Mutating a nanobody against a DUF4031 protein

The target is a DUF4031 domain-containing protein from Micrococcales: MTVYVDNAYIPAKVRSGSFVHDSRWCHMTADSTEELITFAVGLGLQPKYIQHRGTWKEHFDVTESKRRLAVTKGAVEVSYRDHVMAMAQRRTTDSGTKDKKSVEPQTPQ

The starting nanobody, numbered sequentially rather than by an antibody scheme: DVQLVESGGGVVQPGGSLRLSCVASGYTSSINIMGWYRQAPGKEREKVAHISSSGYTGYADSAKGRFTISRDESKNTVYLQMNSLRPEDTAAYYCRAPRLFRGPGYWGQGTLVTVSS

Predicted complex (target, then binder):
Amino acid sequence: MTVYVDNAYIPAKVRSGSFVHDSRWCHMTADSTEELITFAVGLGLQPKYIQHRGTWKEHFDVTESKRRLAVTKGAVEVSYRDHVMAMAQRRTTDSGTKDKKSVEPQTPQ
Amino acid sequence: DVQLVESGGGVVQPGGSLRLSCVASGYTSSINIMGWYRQAPGKEREKVAHISSSGYTGYADSAKGRFTISRDESKNTVYLQMNSLRPEDTAAYYCRAPRLFRGPGYWGQGTLVTVSS
Repeated sequence: MTVYVDNAYIPAKVRSGSFVHDSRWCHMTADSTEELITFAVGLGLQPKYIQHRGTWKEHFDVTESKRRLAVTKGAVEVSYRDHVMAMAQRRTTDSGTKDKKSVEPQTPQ
Repeated sequence: DVQLVESGGGVVQPGGSLRLSCVASGYTSSINIMGWYRQAPGKEREKVAHISSSGYTGYADSAKGRFTISRDESKNTVYLQMNSLRPEDTAAYYCRAPRLFRGPGYWGQGTLVTVSS
């Protein structure tokens, strides 16, 4: 069971009260929804901020500092390119994802 | 789609070495994050090691210092070099390619490693 964090470092401005701060954001994904949410809560993220819950695209957006913490707690570092290519591969092999159905193939024991 | 085929398992004496291989085929040029897992009879499957296309690696505590994961991009192949093998390393060894998103990912059929005198 594994959680992944990329190195997208996408710049964004974040409003905190009357202040606007520059931030860099990465993506965090996992093999299962339960694992993703449990791990995110351990980083101090709220479950309601999950993106695309229940779909294969589900993830959290994490700041650079939360990314570093995630790696310390055992998340697997991947490149943003790895995430982009995995997304492209999923689209070519999974025509049913637009219906938000979850397909969970059998794993070998 | 992606297919994973392990090889290199066998019978070896304690203290011996084996090198496992996992050859990936199919839609593979962009996804080469690979892990090795093992399952002994009556035990839960456990992670042994992983390697990403970016060169990041990680090991289970039981493997650190004895096992080395590596890859050969020209052959779409990931290796697990297992040194100083012990009887408790006896298991079926599986390679896995996660999808990096929600889902079970791809698994090989496994290769058996037996460490006994």

Every structure and every effect on binding described here comes from computation, not experiment.

Is L100Y/F101L/G103R, in CDR3, predicted to bind more weakly or more strongly than the starting design? Much more weakly, by prediction, so the start remains the working design. Originally, the binder's L100 and F101 pack against the target's H83, A86 and neighbors, while its G103 backbone bonds to target D31. The variant has no reliable pose, and no single mutation can be blamed.

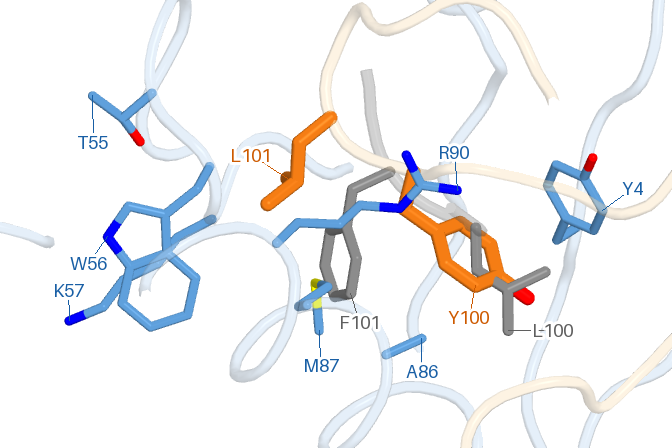
F101L and L100Y near target Y4, A86 and M87, with old side chains gray, new ones orange and target residues blue. These views use one predicted model apiece and draw its polar contacts as dashes; the text goes by what most predictions agree on, which may be fewer bonds.

What does R102S, also in CDR3, do to the interaction? It loosens it greatly in the model, leaving no dependable pose. The arginine hydrogen-bonds to the target's T33 and G54 and packs against its W56 and E58, a span that serine probably cannot cover.

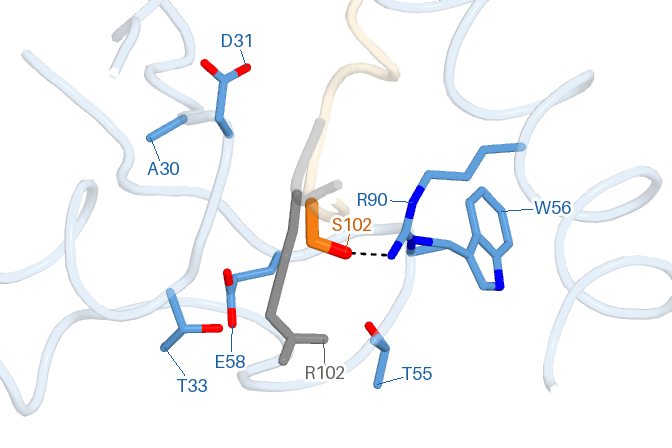
R102S near target T33, W56 and E58.

Is I31Q, in CDR1, an improvement? No, it is predicted to be a large step backward. The isoleucine has no stable contact with the target, so contacts do not explain why the variant finds no convincing pose.

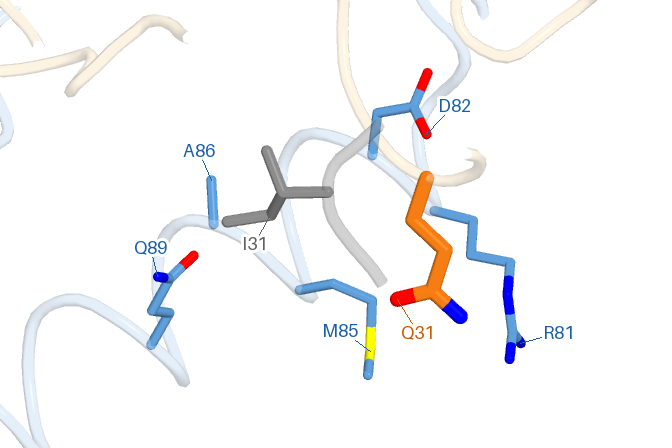
I31Q laid onto the earlier pose, near target D82, M85 and A86.

Would S52Y/R96L/G103S be expected to bind more weakly or more strongly? Far more weakly, the model suggests. In CDR2, S52 only grazes target E77, while in CDR3, R96 forms a salt bridge and G103 a backbone bond with target D31. Leucine cannot keep that bridge, but three mutations and an uncertain pose leave the cause open.

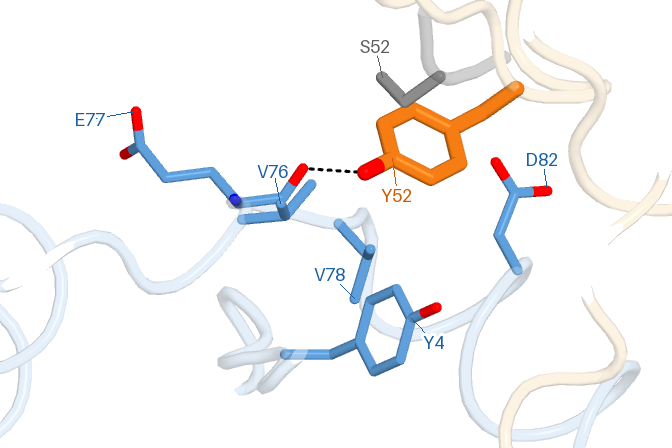
S52Y near target V76, E77 and V78.

How does P98R, in CDR3, affect the interaction? It is predicted to tighten it, and the variant becomes the working design. Proline simply packs against target Y4; arginine also hydrogen-bonds to it. The pose shifts, bringing binder F101 against target Y4, A30 and D31. The binder's R96 salt bridge goes, but so does the closeness of its R99 to the like-charged target R90. The gain may reflect this whole rearrangement.

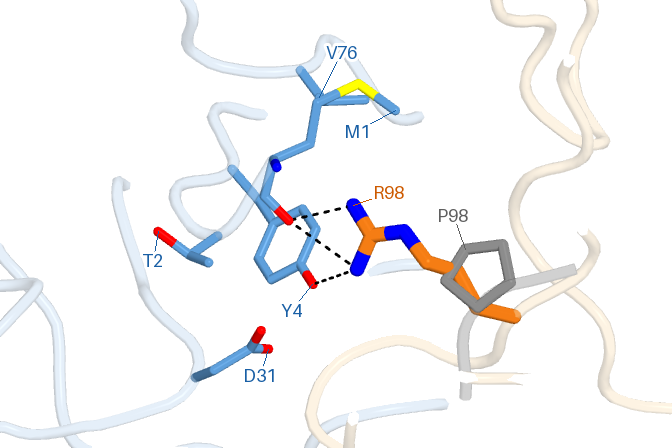
P98R near target T2, Y4 and D31, with the old binder laid onto the new pose.

Does S30L/I33E/G103S improve on the working design? No, predicted binding falls sharply. Binder positions 30 and 103 make little or no contact either way. In CDR1, I33 rests against target Y4 and V76, and glutamate keeps only V76. A charge on this hydrophobic patch may be costly, though the mutation is not tested alone.

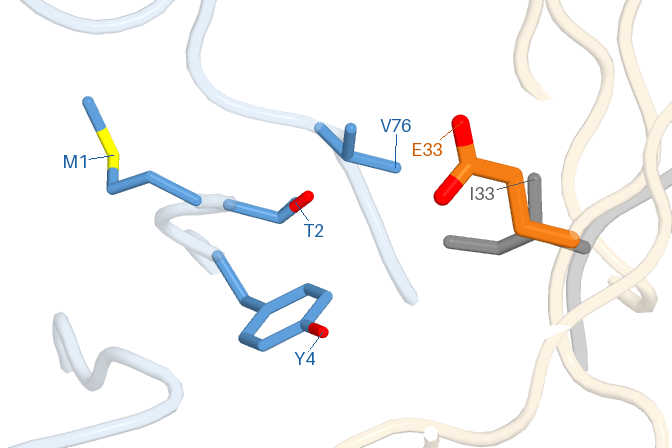
I33E near target Y4 and V76.

Is S54L/Y56K/L100V predicted to bind more weakly or more strongly? More weakly, in the model. In CDR2, leucine trades a hydrogen bond to the target's S79 backbone for packing, and lysine loses tyrosine's contacts with target N7 and V78. The shorter valine in CDR3 no longer reaches target V78 or H83. Any of these losses could contribute.

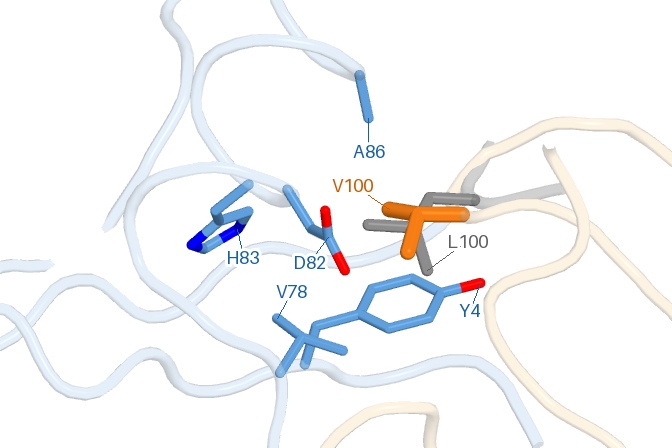
L100V near target Y4, V78, H83 and A86.

What does S30G/L100M/F101Y do to the interaction? It tightens it in the model, and all three mutations enter the working design. Tyrosine keeps phenylalanine's packing and adds hydrogen bonds to target T29 and H83, plausibly through its hydroxyl. Methionine retains most of leucine's contacts, glycine gives up a faint one, and binder R98 gains a salt bridge to target D31. The credit belongs to the set.

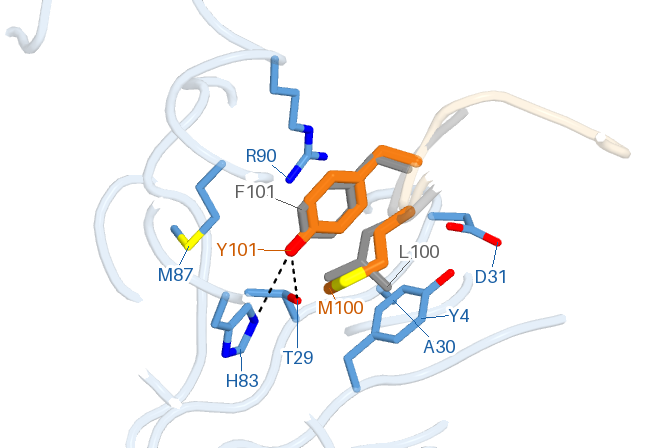
F101Y and L100M near target Y4, T29, H83 and M87.

Is S53K, in CDR2, an improvement? No, it is predicted to be on par, and serine stays. Lysine replaces a hydrogen bond to target D82 with packing, forming no salt bridge despite the opposite charges. That one bond appears dispensable.

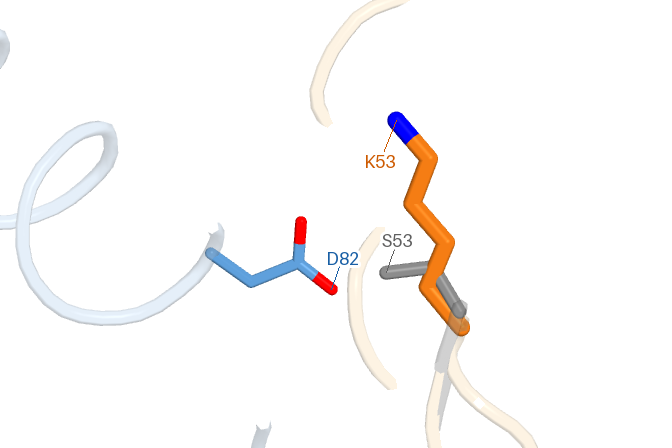
S53K beside target D82.

Would Y56V be expected to bind more weakly or more strongly? More strongly, by prediction, and it joins the working design. Valine loses the hydrogen bond to target N7 but packs on S79 as well as E77 and V78. Binder H50 and S52 gain hydrogen bonds to the target's E77 backbone and D82, respectively. The smaller side chain may let CDR2 settle closer, outweighing bonds lost by binder S54 and R98.

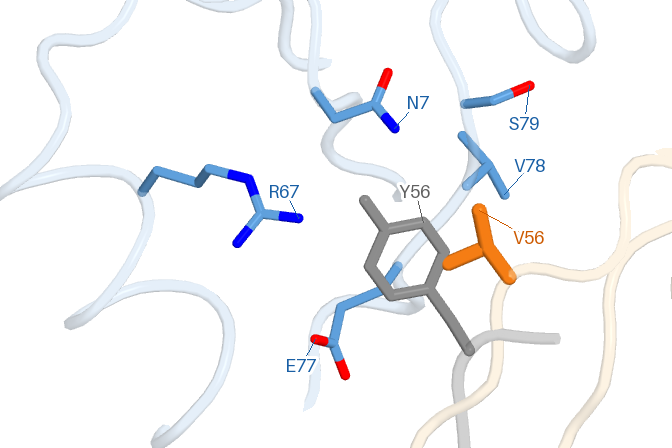
Y56V near target N7, E77, V78 and S79.

How does Y101R affect the interaction? It is expected to loosen it greatly. Tyrosine fills a pocket lined by the target's Y4, T29, A30, A86, M87 and R90. Arginine bonds to the target's W56 backbone but abandons that packing and puts a positive charge near R90, which probably adds repulsion.

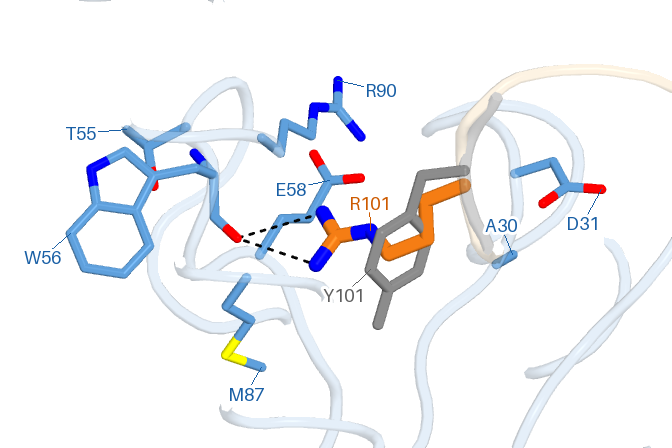
Y101R near target W56, M87 and R90.

Does Y101A improve on the working design? No, it is a large predicted setback. Alanine keeps the backbone bond to target D31 but packs only against R90. With no new charge involved, emptying the pocket seems damaging enough by itself.

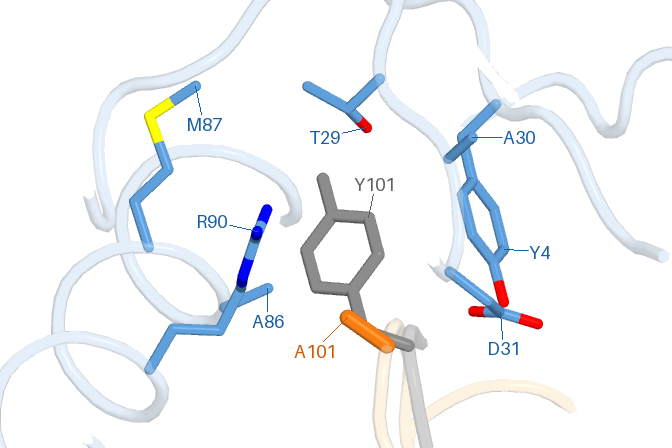
Y101A near target Y4, T29, M87 and R90.

Is S52A predicted to bind more weakly or more strongly? Probably neither; the predictions are roughly equal, and serine stays. Alanine only brushes target V78 and D82, and both binder positions 52 and 53 lose their hydrogen bonds to D82. Binder S54, which still bonds there, may suffice.

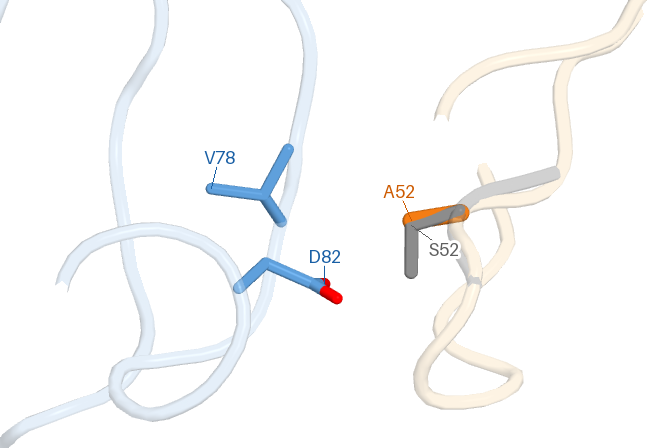
S52A near target V78 and D82.

What does N32F/T57R/R99Y do to the interaction? It loosens it in the model. These positions, one in each CDR, touch the target faintly at most, before or after. Binder R98 loses a hydrogen bond to target T2, and binder S53 one to D82, while binder I31 gains packing. The contacts offer no clear cause.

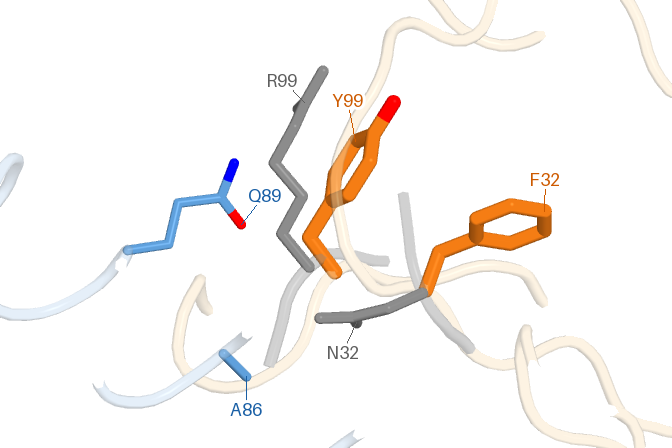
R99Y and N32F near target A86 and Q89.

Is R102S an improvement on the present working design? No, it is computed to be on par, and arginine stays. Either side chain merely grazes target D31. The same mutation is very costly in the second round, but the pose has since shifted and arginine's network is gone. A residue's value evidently depends on the pose.

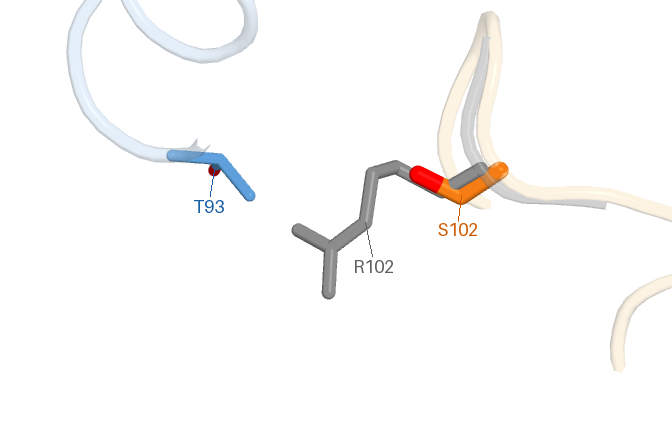
R102S near target T93.

Would G30F/S54P/V56I be expected to bind more weakly or more strongly? Much more weakly, the model suggests. Binder position 30 stays out of contact, and isoleucine loses valine's packing on target V78. Proline, lacking both a hydroxyl and a backbone NH, gives up serine's hydrogen bonds to target S79 and D82, making it a plausible but unproven cause.

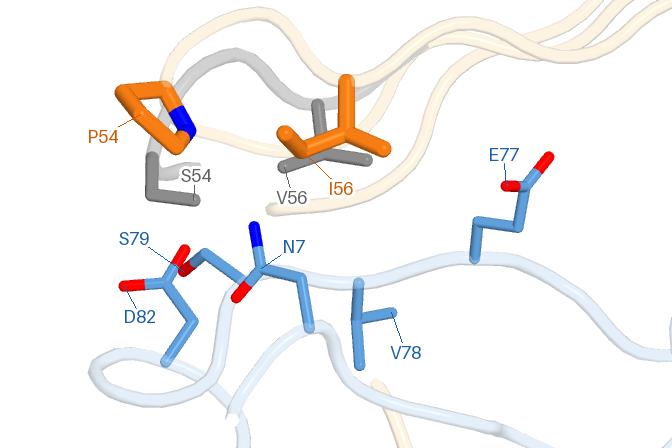
V56I and S54P near target V78, S79 and D82.

How does G30S/R98Y/Y101K affect the interaction? It is predicted to loosen it. Serine just brushes target Q89, and the new tyrosine packs on target T2 and Y4 without arginine's hydrogen bond to T2. Lysine packs on only T29 and R90 in the target's pocket. This fits a need for a ring at binder position 101, although the mutations' effects cannot be separated.

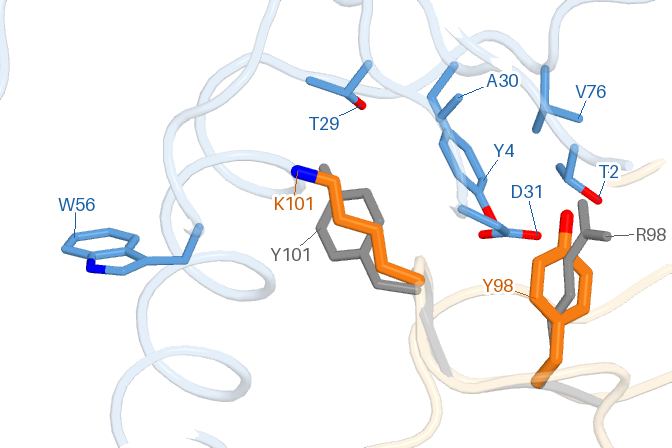
Y101K and R98Y near target T2, Y4 and T29.

Is S54L alone an improvement? No, it is a predicted step backward. Leucine keeps the backbone bond to target D82 and packs against R81 and D82, but loses the side-chain hydrogen bonds to S79 and D82. This polar spot appears to prefer a hydroxyl to hydrophobic bulk.

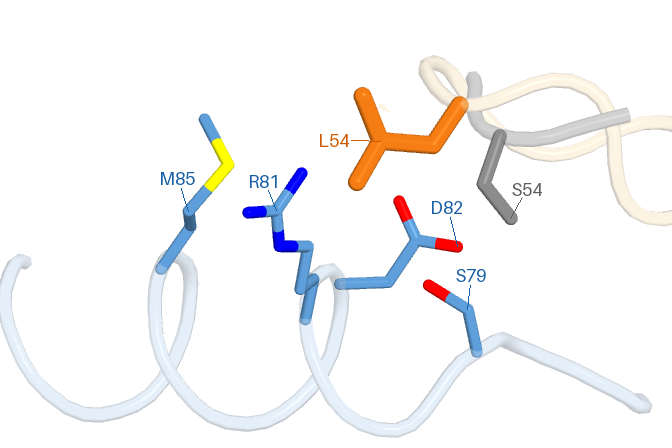
S54L near target S79, R81 and D82.

The best design carries S30G/Y56V/P98R/L100M/F101Y and, with a confidently modelled interface, is predicted to bind far better than the start: DVQLVESGGGVVQPGGSLRLSCVASGYTSGINIMGWYRQAPGKEREKVAHISSSGVTGYADSAKGRFTISRDESKNTVYLQMNSLRPEDTAAYYCRARRMYRGPGYWGQGTLVTVSS

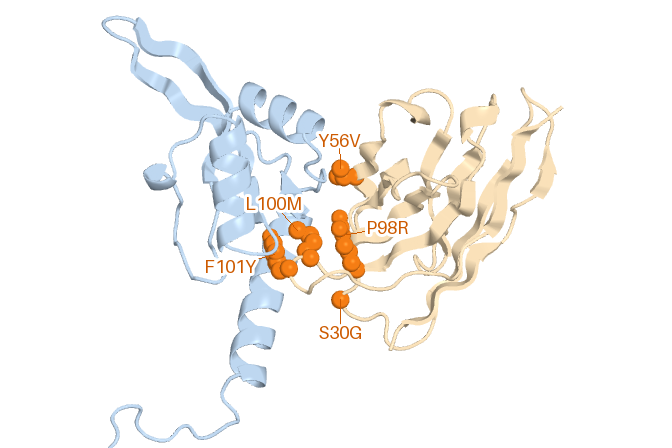
The final complex, with the target pale blue, the binder pale orange and side chains that differ from the start as orange spheres.

The predictions favor a binder that grips this target through CDR3 and CDR2. In CDR3, position 101 wants an aromatic ring, with tyrosine filling the pocket between target Y4, T29, M87 and R90. Position 100 suits a long hydrophobic side chain, methionine or leucine, against target Y4, V78 and A86. Arginine is favored over proline at 98, ending up bonded to target T2.

In CDR2, the predictions favor a compact valine at 56 against target E77 to S79, alongside binder H50, and serine at 54 bonding to target S79 and D82. The binder's serines at 52 and 53 each tolerate the substitution tried alone. The things to avoid are a tiny or positively charged side chain at 101, leucine and probably proline at 54, and glutamine at 31, at least in the starting pose.